Substitutions in a minibinder against a RinA family regulator

The target is a RinA family phage transcriptional regulator from Bacillota.

Target sequence: MSEDRKRDNRFRTVEKLLYIHHDCEKTRYPQLDKAIDRIRDDKYYPIIEMRYFRKMKMDEIIEKLPYSRKTVYDKRNKLIDRIIDVMYADDIMKEIMETKKDA

Starting minibinder: QEELSEEEEEFLLDQLEDALYMLMDAEDEAAIARLTARVRRLFSSFPRNKKREVLERLASQFSSPRERRILRRVLRNYPNSADFDRILAAQ

Predicted complex (target, then binder):
């Protein structure tokens, strides 16, 4: 429950940052830039571009791409999770080290 | 009631619809419980004055009798039950 809430908060934060990132002329979030660079070559990257940079609604994206609704949501979620991993790497590492210490 | 931007509402709706799709397909009892809690948390995040519109959209999206039973069960805490039943019946 606490882990699910933490992930949901990070997911929501990444969505907000992606939505404004394309309109910013200067980088305010270097870890976001790093994360975007890491996913740019992913086959499903156009979903991120369409949703957050071109600001299309999910129904419009699903209509334009040759993927099922389930696939579009699944791949979007996985790409956002990869962004989370890059942006919150230090926090995640600390959590892993604390778990090993307690075990 | 907290005010959300239009964009925040759209993102929240994307997450809510996705969670409901996963819940409709879930067979594992632990997964069903986890997804139910997530659906309720996401729905409760909408302002009270937006919850009717959100419910109407969900009822349109998830229109089968099974899907409506799931919606009715997981969103039973919707504050206006007369509107809830009317909305689900109309779709």

Every structure and every change in binding described here is a computational prediction, and none has been checked by measurement.

Introduced into the starting binder, R41→I is a predicted setback for binding. R41, on the binder's second helix, forms a salt bridge with the target's D8 and rests against its R5, despite their shared positive charge. With isoleucine there, no reliable model of the complex emerges. A short, uncharged side chain cannot pair with D8, and that loss probably outweighs any relief from repulsion. The starting design remains the parent, on which the next mutant is built.

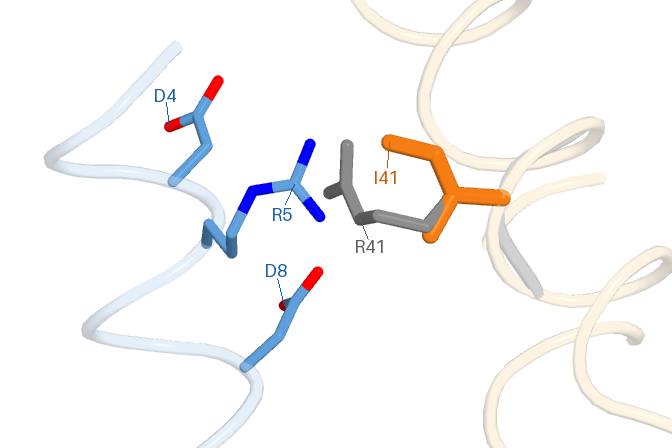
R41→I overlaid on the parent's pose, with the old side chain in gray, the new one in orange and the target's D4, R5 and D8 in blue. Only one of the repeated predictions is pictured each time, with dashes for its possible hydrogen bonds; the text counts only contacts that most of the models share.

Here's my read on E8→Q: probably a loss in predicted affinity. E8, on the first helix, lies against the target's K16 and makes a salt bridge with it. Glutamine keeps the shape but drops the charge, and the mutant cannot be placed on the target with confidence. That suggests the charge itself matters, and E8 stays.

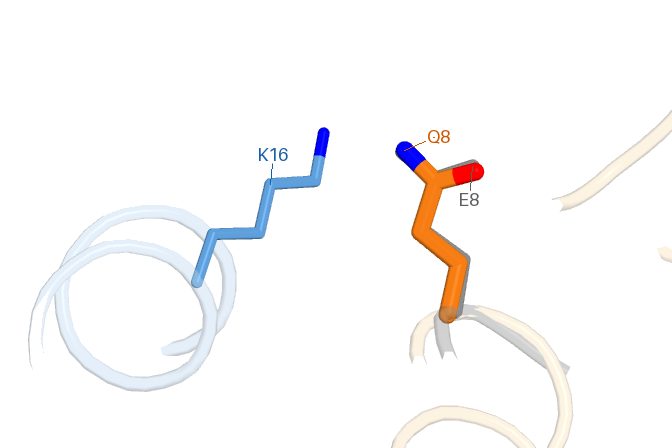
E8→Q overlaid on the parent's pose, beside the target's K16.

The D14→K variant is expected to leave the binder less able to bind. D14, further along the first helix, pairs with the target's R51 and touches M58, though it also sits near the negative E15. Lysine might suit E15, but it would face R51 with a like charge. The binding mode becomes uncertain, so R51 seems the more important neighbor, and the aspartate is kept.

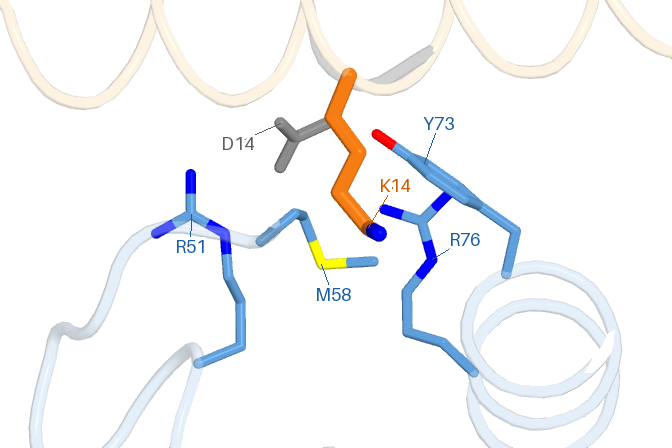
D14→K overlaid on the parent's pose, among the target's R51, M58, Y73 and R76.

Introduced together, E10→R/D18→R/Y21→F are predicted to weaken binding. All are on the first helix. In the parent, E10 forms salt bridges with the target's R51 and K57, D18 lies against Y73 and hydrogen-bonds to N77, and Y21 both touches and hydrogen-bonds to R69. The mutant has no dependable placement. Turning acids into arginines along a basic surface is a plausible cause, but phenylalanine also lacks the tyrosine's hydroxyl, and the effects cannot be separated. None is carried forward.

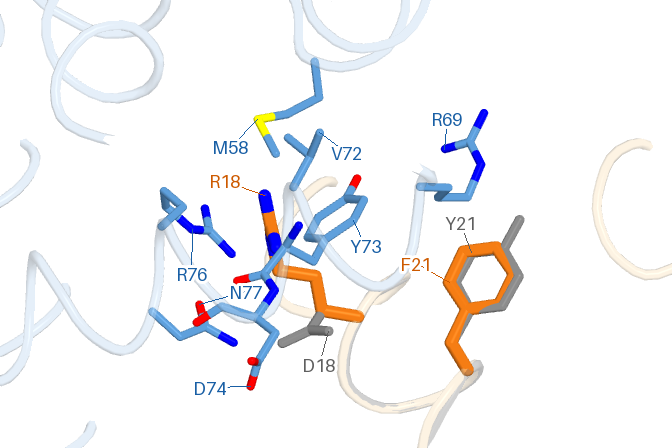
D18→R and Y21→F overlaid on the parent's pose, near target residues including R69, Y73, R76 and N77.

My read of the prediction for Y21→M is a large gain in affinity. Methionine gives up the tyrosine's hydrogen bond to the target's R69, but it still lies against that arginine and now touches Y73 too. One turn along the helix, the binder's D25 picks up a salt bridge with the target's K70. A flexible, nonpolar side chain may fit here better than a rigid ring, letting this end of the helix settle. This mutant becomes the parent.

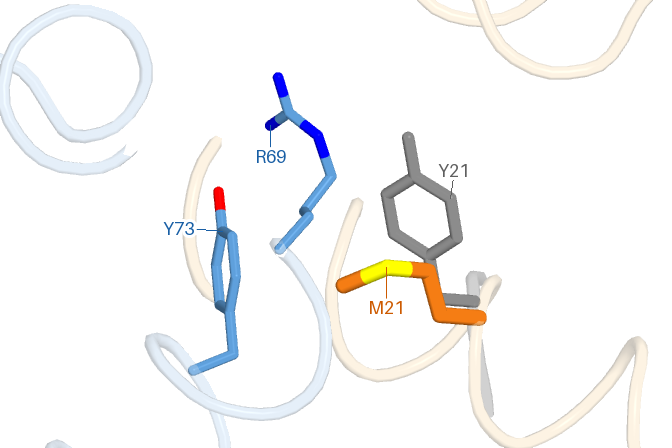
Y21→M beside the target's R69 and Y73.

The F11→I variant is predicted to be far less able to bind the target. The binder's F11, on the first helix, nestles among the target's E15, Y19, R51 and Y52. Isoleucine is also hydrophobic, but it is shorter and branched, with no flat face to offer the tyrosines. The model yields no convincing complex, which suggests that a greasy side chain alone is not enough. F11 stays.

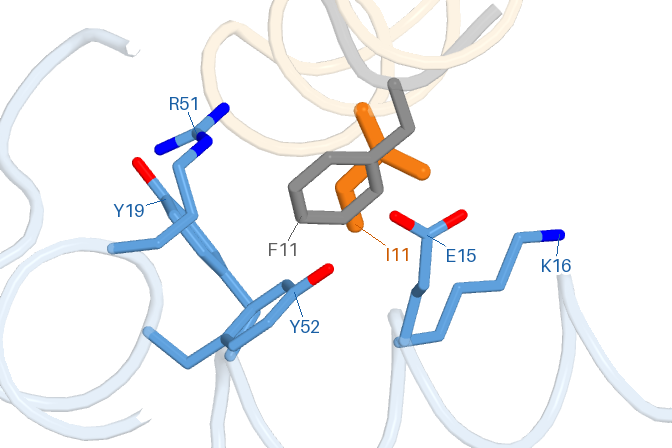
F11→I among the target's E15, K16, Y19, R51 and Y52.

Introduced into the parent, L13→K is a predicted improvement for binding. Neither leucine nor lysine makes a lasting contact with the target from this spot on the first helix. Nearby, the binder's E10 loses its salt bridge with the target's K57, while the binder's D14 no longer sits close to the like-charged target E15. These opposing shifts do not clearly explain the gain. K13 joins M21 in the new parent.

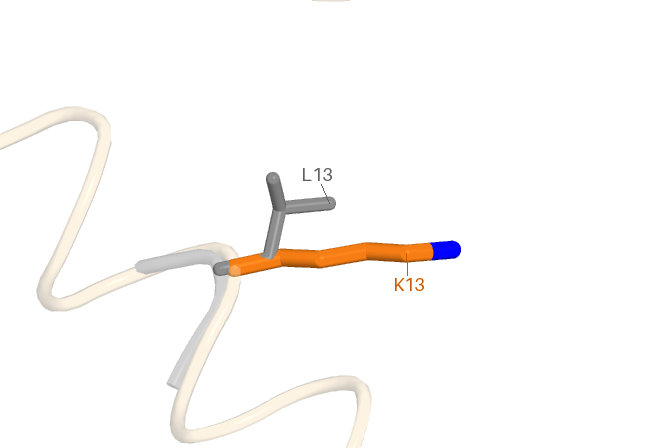
L13→K, with no target residue close enough to be drawn.

Here's my read on E17→M/R34→Y/R38→Y: probably a steep drop in computed affinity. In the current parent, E17 on the first helix forms a salt bridge with the target's R69 and both touches and hydrogen-bonds to Y73. On the second helix, R34 pairs with the target's D4, and R38 with its D8. The substitutions remove all these charges, and no trustworthy complex results. Lost charge pairing is the likely cause, though no single position can be blamed. The parent is unchanged.

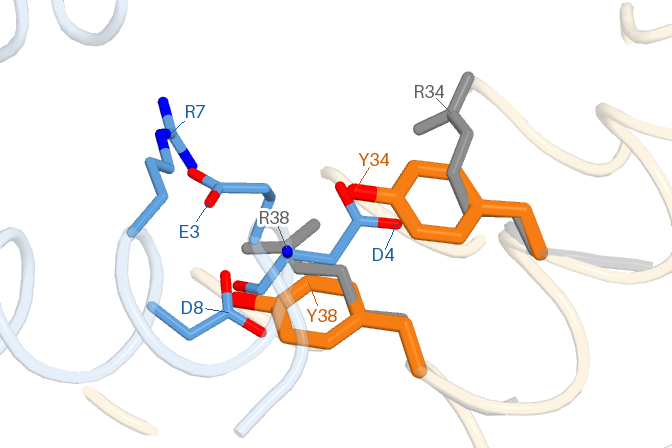
R34→Y and R38→Y overlaid on the parent's pose, facing the target's E3, D4, R7 and D8.

The E17→K variant is expected to bind much more weakly. Besides its partners R69 and Y73, the binder's E17 has the target's acidic D59 nearby, so a positive charge might seem attractive. But lysine would replace the salt bridge to R69 with repulsion, and the model cannot settle on a bound position. Pairing with R69 appears to matter more than avoiding D59, and E17 is retained.

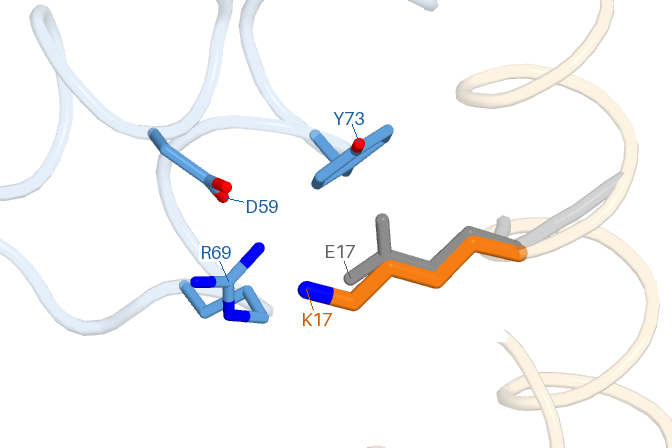
E17→K overlaid on the parent's pose, near the target's D59, R69 and Y73.

Made in the same parent, E17→S is a major predicted setback for binding. Serine brings no positive charge to clash with the target's R69, yet the placement is again unreliable. Repulsion therefore cannot be the whole story at this position. The simplest reading is that the site needs what glutamate supplies, a negative charge on a side chain long enough to reach R69 and Y73. The glutamate stays.

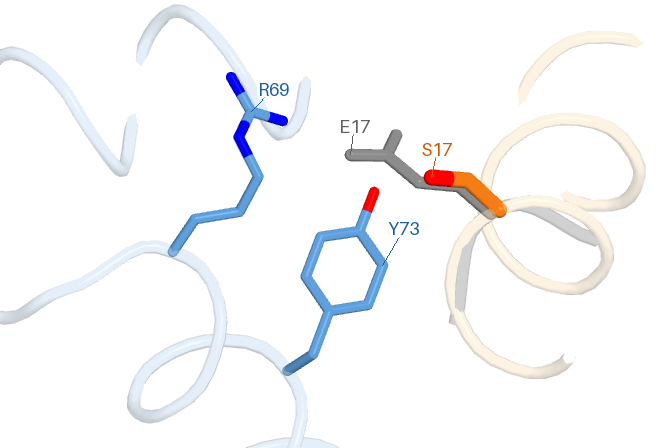
E17→S overlaid on the parent's pose, near the target's R69 and Y73.

For L4→M/A37→R/L42→F, my read is a probable gain in modelled affinity. Position 4, in a loop, and position 37, on the second helix, have no persistent target contact before or after. L42 only grazes the target's R12, whereas the larger F42 lies against its D8. The binder's R38 also comes to rest on the target's D4, while the binder's Q15 loses a hydrogen bond to the target's E15. Closer packing of the second helix could explain the gain, but F42 is not tested alone. All three substitutions enter the parent.

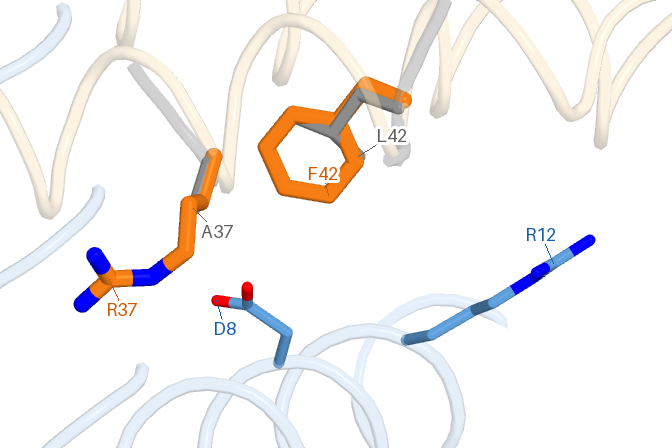
L42→F and A37→R, with the target's D8 and R12.

In this updated parent, the E17→K variant is predicted to be far less able to bind. The binder's E17 still pairs with the target's R69 and hydrogen-bonds to Y73, and with lysine the complex once more has no dependable model. The newly added substitutions apparently cannot make up for reversing this charge, so E17 is kept.

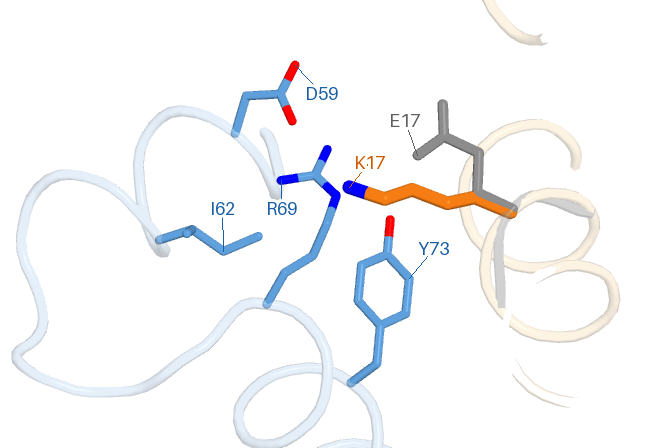
E17→K overlaid on the updated parent's pose, near the target's D59, I62, R69 and Y73.

Introduced on the binder's third helix, A59→G is a neutral change for predicted binding. Neither residue holds a contact with the target. Glycine generally makes a helix less stable than alanine does, but no such cost shows in this outcome. With nothing gained, the parent keeps A59.

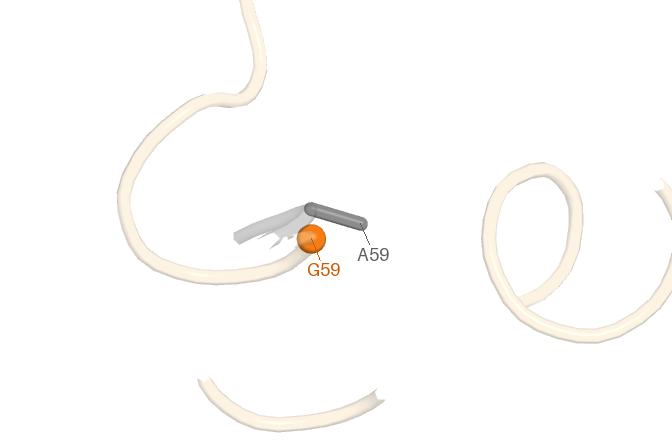
A59→G, with no target residue near enough to be shown.

Here's my read on E17→K/D18→S/M24→A: probably a large loss in predicted affinity. Along the first helix, M24 has no stable target contact, while D18 by now forms a salt bridge with the target's R76 as well as contacting Y73 and N77. The mutant gives up that acid and the one facing R69, and its placement is uncertain. Since E17→K is very damaging by itself, this says little about the other two substitutions. None is adopted.

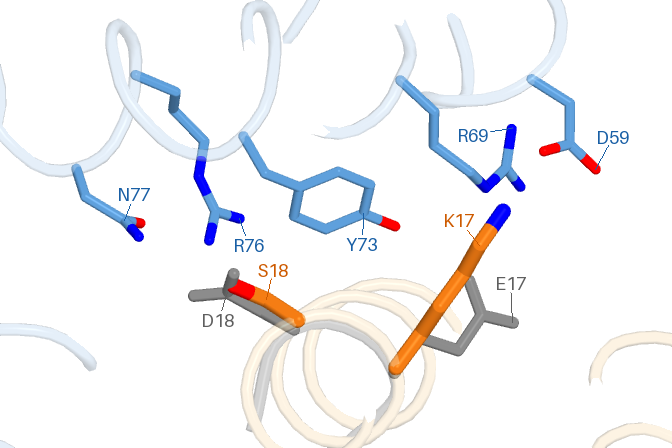
D18→S and E17→K overlaid on the parent's pose, near the target's D59, R69, Y73, R76 and N77.

The F11→Y variant is expected to leave the binder much less able to bind. Tyrosine adds only a hydroxyl, yet the ring leaves the target's Y19, R51 and Y52 and lies against R12 and E15 instead. The binder's E8 loses its salt bridge with the target's K16, and F42 comes away from the target's D8. New contacts from the binder's D14, E17 and M21 do not compensate. Taken with the isoleucine result, this suggests a site closely fitted to phenylalanine, which stays.

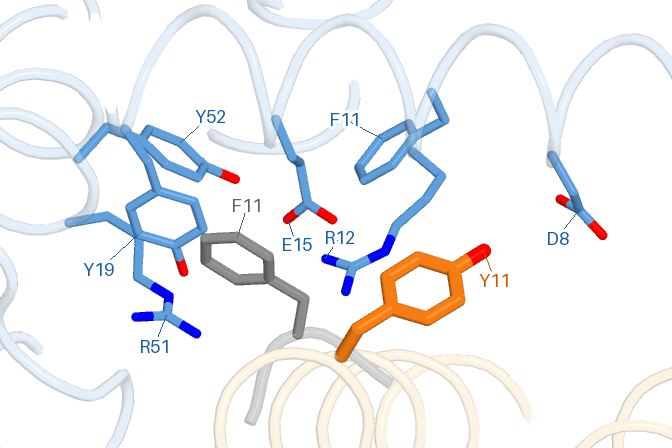
F11→Y among the target's D8, F11, R12, E15, Y19, R51 and Y52.

Introduced near the binder's C-terminus, A90→V is predicted to make no real difference to binding. This position on the fifth helix has no sustained contact with the target as either alanine or valine. Elsewhere the binder's Q15 comes to touch the target's F11, without evident benefit. The parent keeps A90.

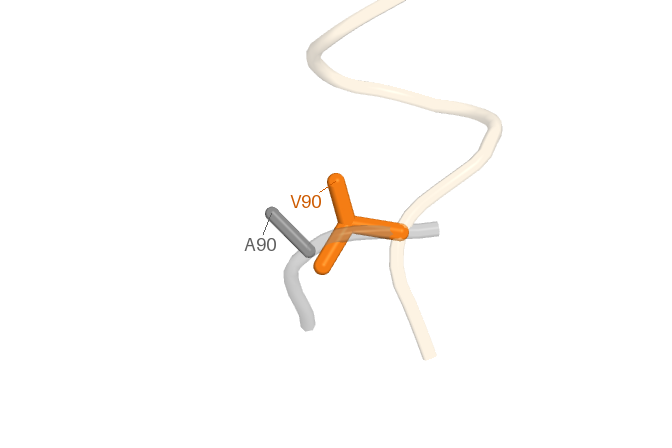
A90→V, with no target residue within drawing range.

My read on E7→N/R34→N/R41→K is a probable sharp fall in computed affinity. On the first helix, N7 still lies against the target's Y19 and adds a hydrogen bond to it. On the second, N34 trades a salt bridge with the target's D4 for a hydrogen bond, and the binder's R38 stops resting on D4. K41 keeps a positive charge but loses the salt bridge to the target's D8, merely brushing R5 and N9. A loosened hold on these aspartates is the likely explanation, though the substitutions are not separated here. They are not kept.

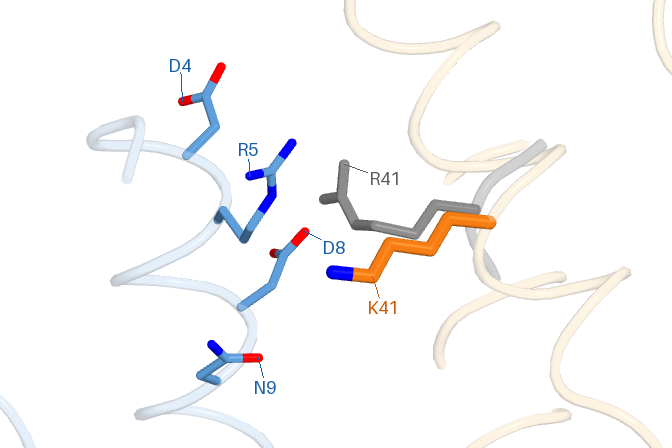
R41→K beside the target's D4, R5, D8 and N9.

The best design overall is the starting binder with L4→M/L13→K/Y21→M/A37→R/L42→F. It is predicted to bind far better than the start, and its interface is modelled with confidence.

Final minibinder: QEEMSEEEEEFLKDQLEDALMMLMDAEDEAAIARLTRRVRRFFSSFPRNKKREVLERLASQFSSPRERRILRRVLRNYPNSADFDRILAAQ

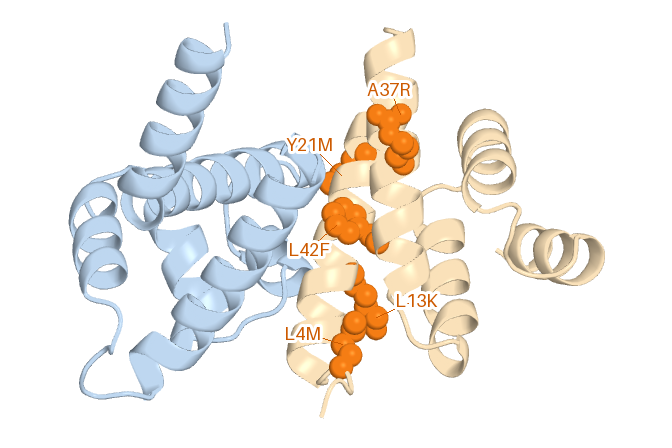
The final complex, with the target in pale blue, the binder in pale orange and the side chains that differ from the start as orange spheres.

Against this target, the predictions favor a first helix that combines well-fitted nonpolar side chains with a row of acids. Position 11 does best as phenylalanine, set among the target's E15, Y19, R51 and Y52. Position 21 favors methionine over tyrosine against R69 and Y73. The acids best supported by single substitutions are E8 facing the target's K16, D14 facing R51, and especially E17 facing R69 and Y73. The binder's D18 and D25 extend the pattern to the target's R76 and K70, though neither is tested alone.

On the second helix, the predictions favor the opposite charge, with arginines at 34, 38 and 41 meeting the target's D4 and D8. R41 has the most direct support, and the neighboring F42 may add useful packing. The changes to avoid are neutralizing or reversing these paired charges, even where a like charge sits nearby, and swapping the binder's F11 for isoleucine or tyrosine.